# Reshaping a small binder for a bacterial dehydratase

The target is (3R)-hydroxymyristoyl-ACP dehydratase from Telmatospirillum sp., or one domain of it, an enzyme of bacterial fatty acid synthesis. The binder is a 69-residue miniprotein. All structures and all changes in binding described here were computed, not measured, and whether any of these designs really binds is unknown.

Target sequence: MTAPPPVRAVSRPAPGSALVLLDLPADHPAFAGHFPGRPVLPGVLQTHWALALGDELLGTGCRAAGDFQVKFRRVIGPGAGLELHLHHDADRRSLTFEYRQDGETAAQGRVRLDGAAP

Starting binder sequence: GKSLKEQYVEMFKGMVNPAKGGDYSIDLSNVSRKELERIQREMIRDLNLTPVERKLLKIFIKILFKFVR

A model of the two together, with the target as the first chain:
């Protein structure tokens, strides 16, 4: 399938939240051919990893409902300073995620989860 | 407005190369699995994807399948 997220460490700073430290060496398969001389983490993988880890760490489940948003602000390149911040808001039935690298927000996303509305 | 296929193509392209930045959203509440499979086939046919991009499209569609019933 796809390479697993390159998790180095996990902490849970608050209920419904996880902080994941990711370690992305320059030779990681996520950069293969993307792009020669200019490694860029594909947004598709950023999203895939965020959803998989949200399910694993926060119990969001495999099903989403309705809408999906993502914002890309900065390129994510190789390095050890990549953070993924996850928050599951059970009342709103949402998972939000934010990637930070070198102290700056690189990407943000929000997914509505399957279940009773609001 | 934009067709569902056009929305998927726009989002996929932004997610392949996020270097330009951008905000993307998509509403899948009324999309069937069969319709999504058709769109996937059309994207493969129409977009002339590199091997890397084909792998990324598979992941993109796998993500979208979480949103359809």
């Amino acid at each position: 399938m796809t390479a697993p997220p390159p998790v180095r460490a996990v902490s849970r700073p608050a209920p419904g939240s996880a902080l994941v430290l990711l370690d992305l060496p320059a030779d990681h398969p996520a950069f293969a051919g993307h792009f020669p001389g200019r490694p860029v983490l594909p947004g598709v993988l950023q999203t895939h990893w965020a959803l998989a880890l949200g399910d694993e760490l926060l119990g969001t489940g495999c099903r989403a409902a309705g809408d999906f948003q993502v914002k890309f602000r900065r390129v994510i390149g190789p390095g050890a300073g990549l953070e993924l911040h996850l928050h599951h808001d059970a009342d709103r039935r949402s998972l939000t995620f934010e990637y930070r690298q070198d102290g700056e927000t690189a990407a943000q996303g929000r997914v509505r989860l399957d279940g009773a509305a609001p | 407005g934009k067709s569902l296929k056009e929305q998927y193509v726009e989002m996929f392209k932004g997610m392949v190369n996020p270097a330009k930045g951008g905000d993307y959203s998509i509403d899948l509440s009324n999309v069937s699995r069969k319709e999504l499979e058709r769109i996937q086939r059309e994207m493969i046919r129409d977009l002339n994807l590199t091997p890397v991009e084909r792998k990324l499209l598979k992941i993109f569609i796998k993500i979208l399948f979480k949103f359809v019933r």

The starting binder met the target with three elements. In helix 1, M11 and M15 lay against nonpolar target residues, chiefly F68, F72 and V44. Binder strand 1 ran beside a target strand, with backbone hydrogen bonds from G22, Y24 and I26 to the target's F72, V70 and F68. Helix 3 set I59, F60, I63 and F67 against a surface that included the target's V44, T47, H48 and V111. Between helix 1 and the strand, P18 sat on the target's V40 and F72.

Each mutant below carried two swaps and was compared with the current lead, the best design up to that point. The starting design was the first lead.

## P18F and G22Q

P18F replaced the loop proline that rested on the target's V40 and F72. G22Q changed a strand glycine whose backbone was hydrogen-bonded to the backbone of F72. The mutant was far less likely to bind, by the model, so the starting design remained the current lead. The model settled on no reliable placement, so new contacts cannot be read. Both swaps put bulk where the binder ran close to F72, and crowding there is a possible cause.

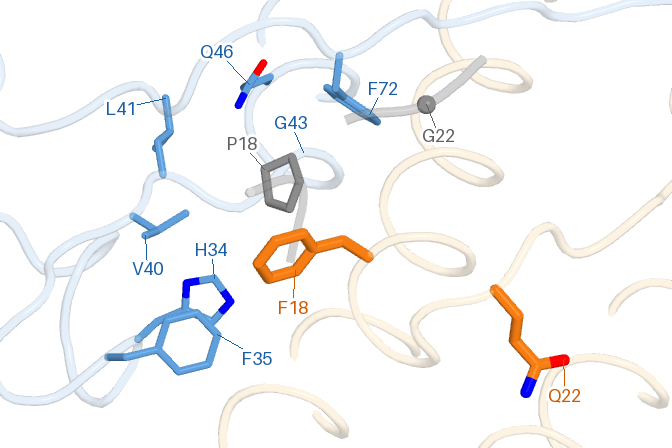
P18F and G22Q laid onto the earlier pose, with the old side chains in gray, the new ones in orange and target residues including V40 and F72 in blue. These views use one predicted model apiece and draw its polar contacts as dashes; only those that persist from model to model count as bonds in the text.

## N17V and D23R

N17 was a loop residue touching the target's F35, and D23, on the strand, lay along the target's K71. N17V made the first nonpolar; D23R reversed the charge of the second. Predicted affinity was much lower, and the lead did not change. Again there was no dependable pose to inspect. An arginine facing K71 would place two positive charges near each other, which may have contributed.

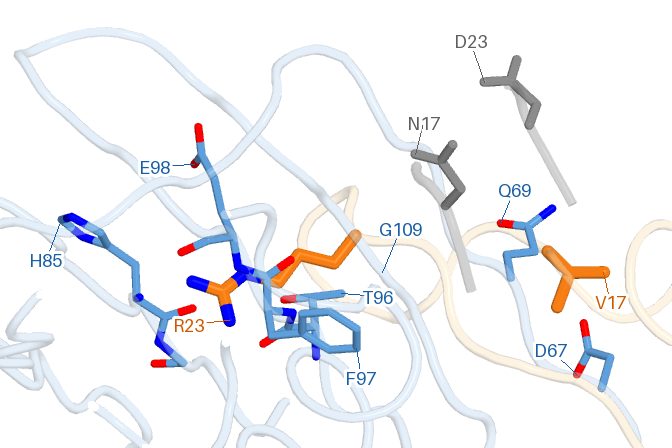
N17V and D23R laid onto the earlier pose, with target residues including D67 and Q69.

## M15I and I59V

M15, in the middle of helix 1, touched the target's G43, V44, T47, F68 and F72, and its backbone bonded to G43 and V44. I59, on helix 3, touched T2, V44 and H48. Both swaps kept the side chains nonpolar. This mutant scored far below the current lead, which was retained. I15 kept its backbone bonds but no longer reached T47 or F68, while V59 lost T2. The shorter side chain at 15 probably covered less of the target's nonpolar surface.

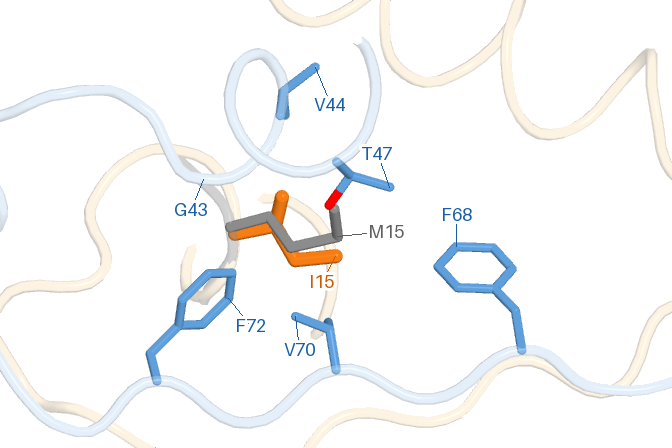
M15I beside the target's G43, V44, T47, F68, V70 and F72.

## L56I and I59T

The next pair stayed on helix 3. L56 rested on the target's P42, and I59 touched T2, V44 and H48. The two swaps together were predicted to destabilize the complex, and the starting design stayed in the lead. I56 moved to M1 and V44. The T59 side chain hydrogen-bonded to the backbone of M1 and still touched V44, but lost T2 and H48. Threonine is smaller and more polar than isoleucine, so it likely gave up nonpolar contact here.

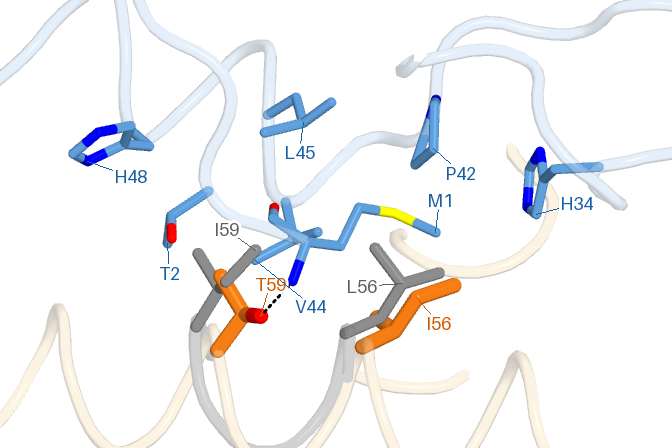
L56I and I59T near target residues including M1, P42, V44 and H48.

## D23E and I59V

D23E lengthened the acidic side chain beside the target's K71, and I59V trimmed the helix 3 residue touching T2, V44 and H48. Predicted affinity was essentially unchanged, so neither swap was carried forward. E23 still lay on K71, and V59 kept all three of its predecessor's contacts. Keeping a negative charge at 23 and a nonpolar side chain at 59 probably preserved what mattered.

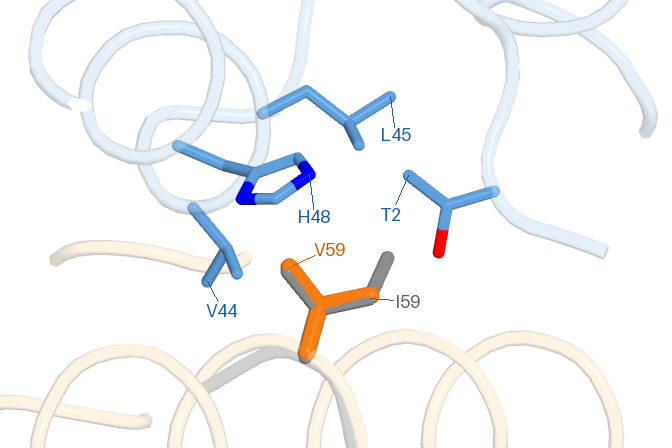
I59V with the target's T2, V44, L45 and H48.

## N17A and A19S

Both swaps fell in the loop after helix 1. N17 touched the target's F35, while A19 only grazed V75. The model placed this mutant level with the current lead, which was kept. A17 still met F35, and S19 had no lasting contact with the target. The polar group of N17 therefore seemed dispensable, perhaps because the neighboring F35 is nonpolar.

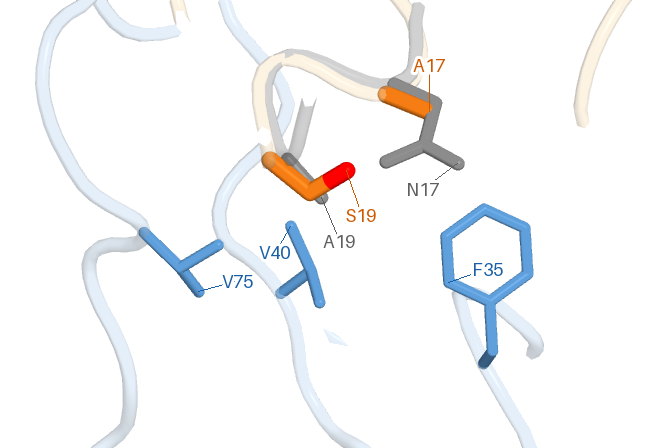
N17A and A19S near the target's F35, V40 and V75.

## D27S and K66L

D27, at the end of the strand, skimmed the target's G66 and D67. K66, late in helix 3, lay on L51 and made a backbone hydrogen bond with A64. There was no meaningful change in predicted binding, and the lead stood. S27 kept the same light touch. L66 kept the backbone bond and shifted its side chain from L51 to C62. The lysine's charge appeared unnecessary, plausibly because its neighbors on the target are uncharged.

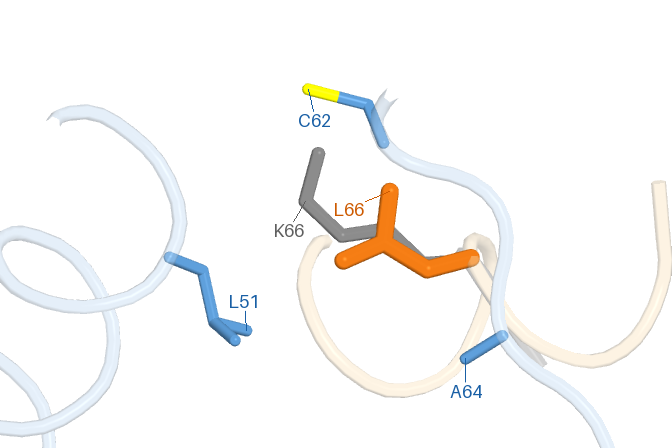
K66L beside the target's L51, C62 and A64.

## D23L and F60P

D23L removed the charge beside the target's K71, and F60P put a proline into helix 3 where a phenylalanine had touched V44. The mutant was less likely to bind, by the model, and was set aside. L23 and P60 still touched K71 and V44, but nearby contacts thinned: Y24 lost V70, I63 lost T47 and F67 lost F68. Proline fits poorly inside a helix, so it may have disturbed the surrounding helix 3 contacts.

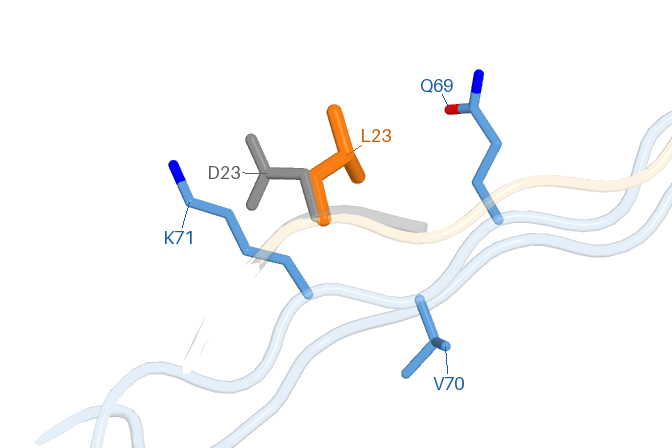
D23L with the target's Q69, V70 and K71.

## M15Y and P18V

M15Y put an aromatic ring with a hydroxyl at the center of helix 1, among the target's G43, V44, T47, F68 and F72. P18V replaced the proline on V40 and F72. The model scored the pair far below the current lead, which was unchanged. Y15 kept every old contact and added V70, whereas V18 lost V40. N17, Y24 and V52 also lost contacts with F35, V70 and H34. The damage thus seems to lie outside position 15's own contacts, though the pair cannot settle it.

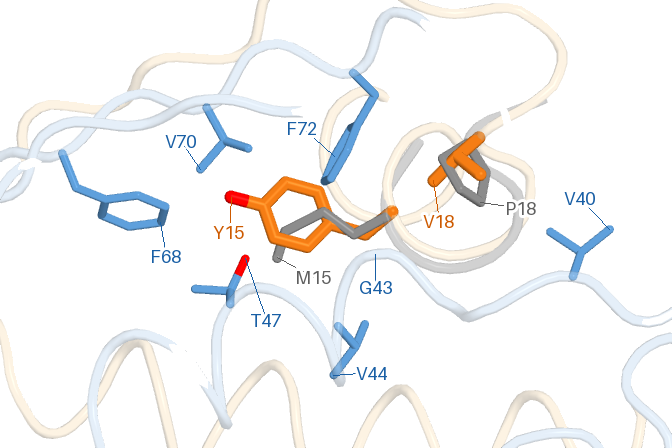
M15Y and P18V among target residues including V40, V44, F68 and F72.

## M11F and R69Q

M11, near the start of the helix 1 contact surface, sat on the target's F68. R69, the last binder residue, had no stable contact. Swapping both left predicted affinity about where it was, and the lead was retained. F11 touched F68 and V70, L56 gained V44, and Y24 lost V70. Phenylalanine is nonpolar like methionine, which probably explains why it was tolerated.

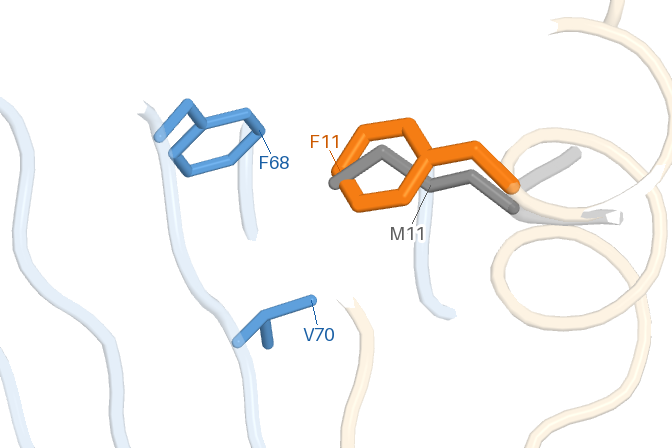
M11F with the target's F68 and V70.

## P18S and I63V

P18S exchanged the proline on the target's V40 and F72 for a small polar residue. I63V shortened a helix 3 side chain that touched T47 and H48. Together they scored below the current lead, so the starting design was kept. The S18 side chain hydrogen-bonded to the backbone of L41 but lost V40 and F72; V63 kept only H48. One polar bond probably did not repay the lost nonpolar contact.

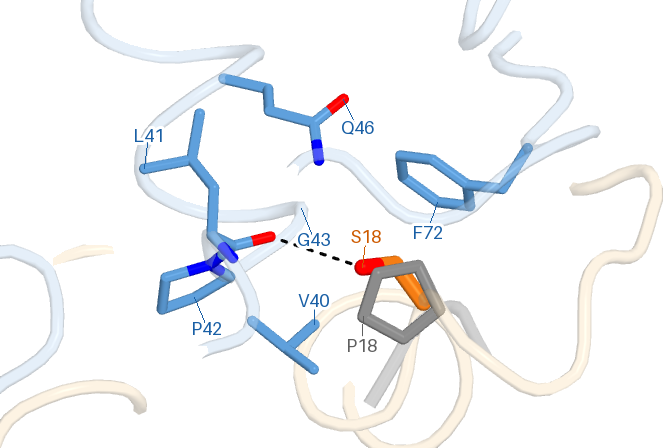
P18S near target residues including V40, L41 and F72.

## P18R and F60M

This mutant placed a long, charged side chain at 18, beside the target's V40 and F72, and a flexible nonpolar one at 60, beside V44. It was predicted to destabilize the complex severely, and the lead held. M60 still touched V44, but R18 left V40 and F72 and merely brushed V75, while N17 lost F35. A positive charge is likely a poor match for this nonpolar patch.

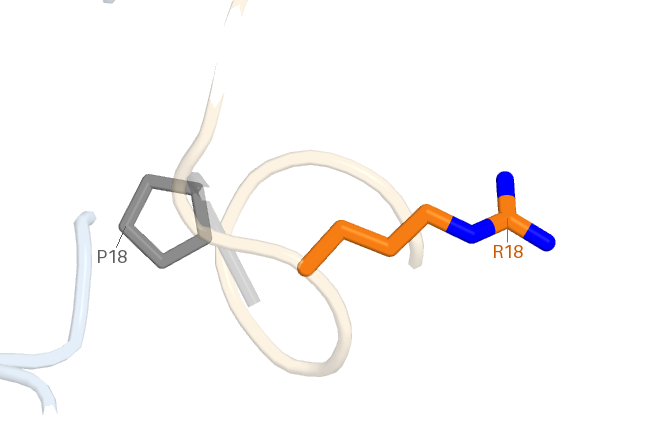
P18R with the old binder laid onto the new pose, no target residue being close enough to be drawn.

## P18K and D23R

P18K tried lysine over the target's V40 and F72, and D23R again put arginine near K71. Predicted affinity was lower, and the starting design remained the current lead. K18 found no lasting partner on the target, and R23 sat close to the like-charged K71. M15, N17 and V52 also lost contacts, with F68, F35 and H34 respectively. Repulsion between R23 and K71 is a likely part of the cost, alongside the lost proline contacts.

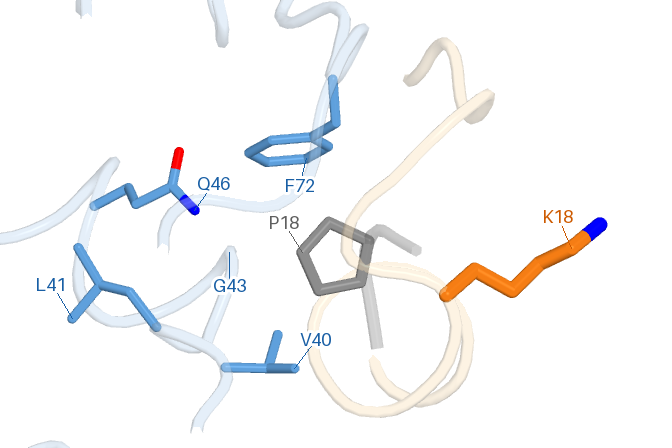
P18K near the target's V40, L41, G43, Q46 and F72.

## M15F and K66L

M15F put a plain aromatic ring among the target's G43, V44, T47, F68 and F72. K66L again removed the lysine on L51. The mutant was more likely to bind, by the model, and became the current lead with both swaps. F15 kept all the old contacts and added V70; L66 kept its backbone bond with A64 but lost L51. Because K66L had made little difference alongside D27S, the ring's added nonpolar surface is the likelier source of the gain, though this pair does not prove it.

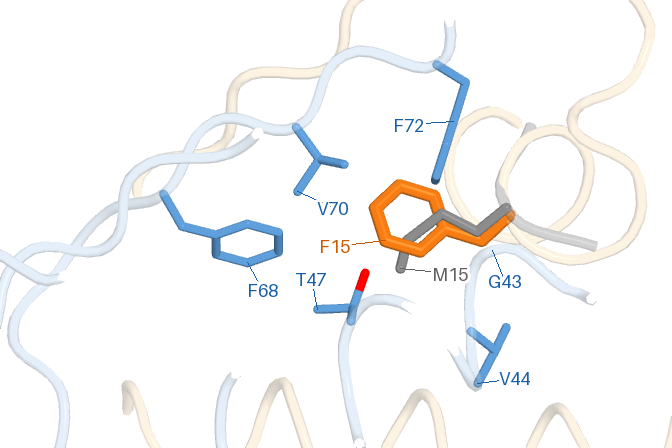
M15F among the target's G43, V44, T47, F68, V70 and F72.

## L28Y and V52I

Starting now from the F15, L66 lead, L28Y enlarged a loop residue whose backbone bonded to the target's G66. V52I enlarged a helix 3 residue resting on G33 and H34. The model scored this mutant below the lead, which did not change. Y28 kept its backbone bond and reached F68, but I52 only skimmed A32 and H34. Elsewhere, I26 lost F68 and D23 lost a salt bridge with the target's R73; that lost charge pairing may explain part of the drop.

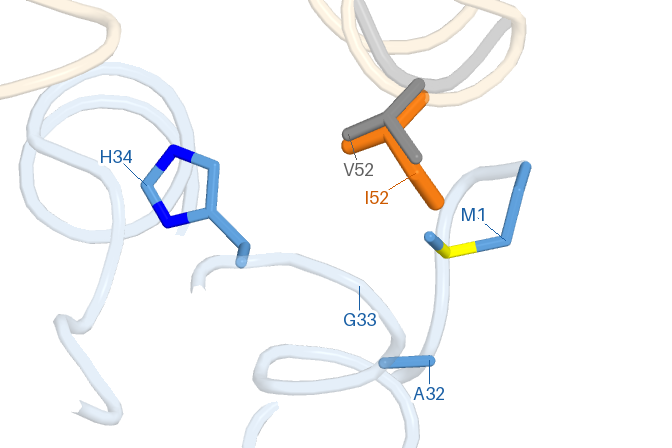
V52I near the target's M1, A32, G33 and H34.

## P18V and F67W

P18V returned, now paired with F67W near the end of helix 3, where F67 touched the target's A64, F68 and V111. Predicted affinity fell sharply, and the lead was retained. V18 kept F72 but lost V40, as before. W67 kept A64 and V111 and gained L51, but gave up F68. Tryptophan's larger size may have suited this pocket less well, but the two swaps cannot be separated.

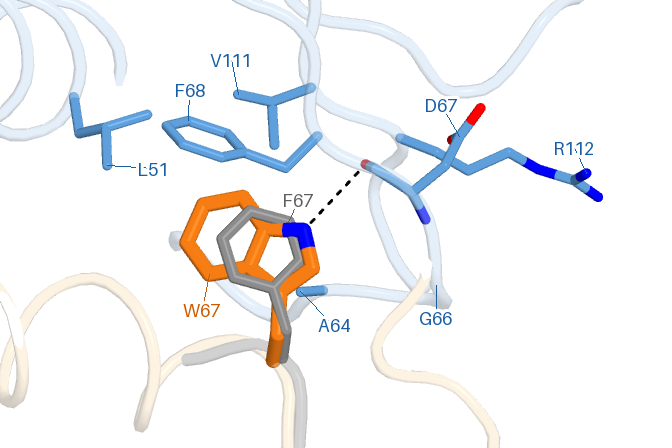
F67W with target residues including L51, A64, F68 and V111.

## I63V and L64M

I63 touched the target's T47 and H48, while its neighbor L64 had no stable contact. Swapping both gave a mutant that matched the current lead in predicted binding, so the lead was kept. V63 retained H48 alone, and M64 picked up F68; L56 and I59 lost M1 and T2. The new nonpolar contact from M64 may have offset the small losses.

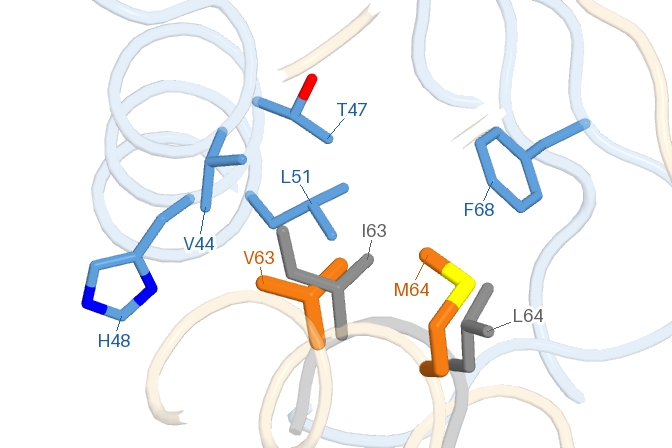
I63V and L64M near the target's V44, T47, H48, L51 and F68.

## Y8I and V52T

Y8, on helix 1, did not touch the target. V52, on helix 3, rested on G33 and H34. The double mutant was predicted to stabilize the complex relative to the lead, so both swaps were carried forward. I8 still made no target contact, and T52 moved to the target's M1. Those contacts do not fully explain the gain, nor do they show which swap produced it.

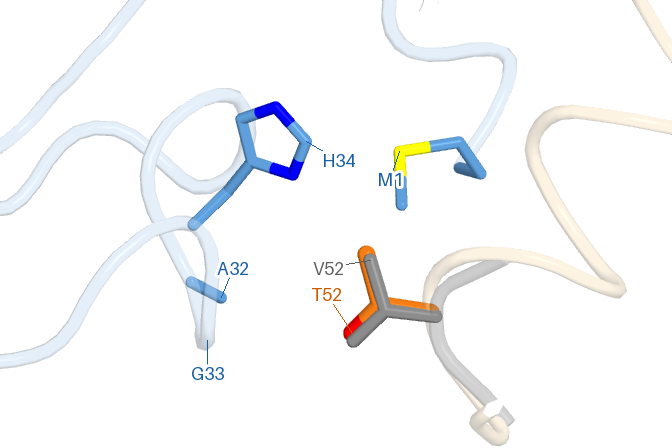
V52T near the target's M1, A32, G33 and H34.

## The final design

The best design overall combined Y8I, M15F, V52T and K66L, and it scored far above the starting binder.

Final binder sequence: GKSLKEQIVEMFKGFVNPAKGGDYSIDLSNVSRKELERIQREMIRDLNLTPTERKLLKIFIKILFLFVR

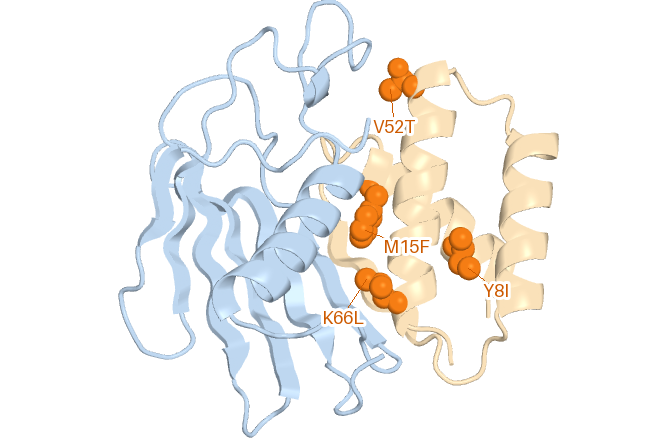
The whole final complex, with the target in pale blue, the binder in pale orange and the side chains that differ from the start as orange spheres.

## What this target wants from a binder

The predictions favored a broad nonpolar contact with an ordered strand beside it. Position 15 is central: phenylalanine appeared in a gaining pair, isoleucine in a sharply losing one, and tyrosine remains unresolved because it came with P18V. Position 11 accepted either methionine or phenylalanine.

P18 is best left alone. Phenylalanine, valine, serine, arginine and lysine all appeared there in losing pairs, although each had a partner that may have shared the blame.

On the strand, the backbone bonds to the target's V70, F68 and F72 are worth preserving. Position 23, beside K71, tolerated aspartate or glutamate; arginine and leucine appeared only in losing pairs, so a negative charge looks safest.

On helix 3, nonpolar side chains suit positions 59, 60, 63 and 67. Valine was tolerated at 59 and 63 in some pairings, while threonine at 59, proline or methionine at 60 and tryptophan at 67 came only with losses. Leucine was acceptable at 66, and threonine at 52 is promising but not isolated from Y8I.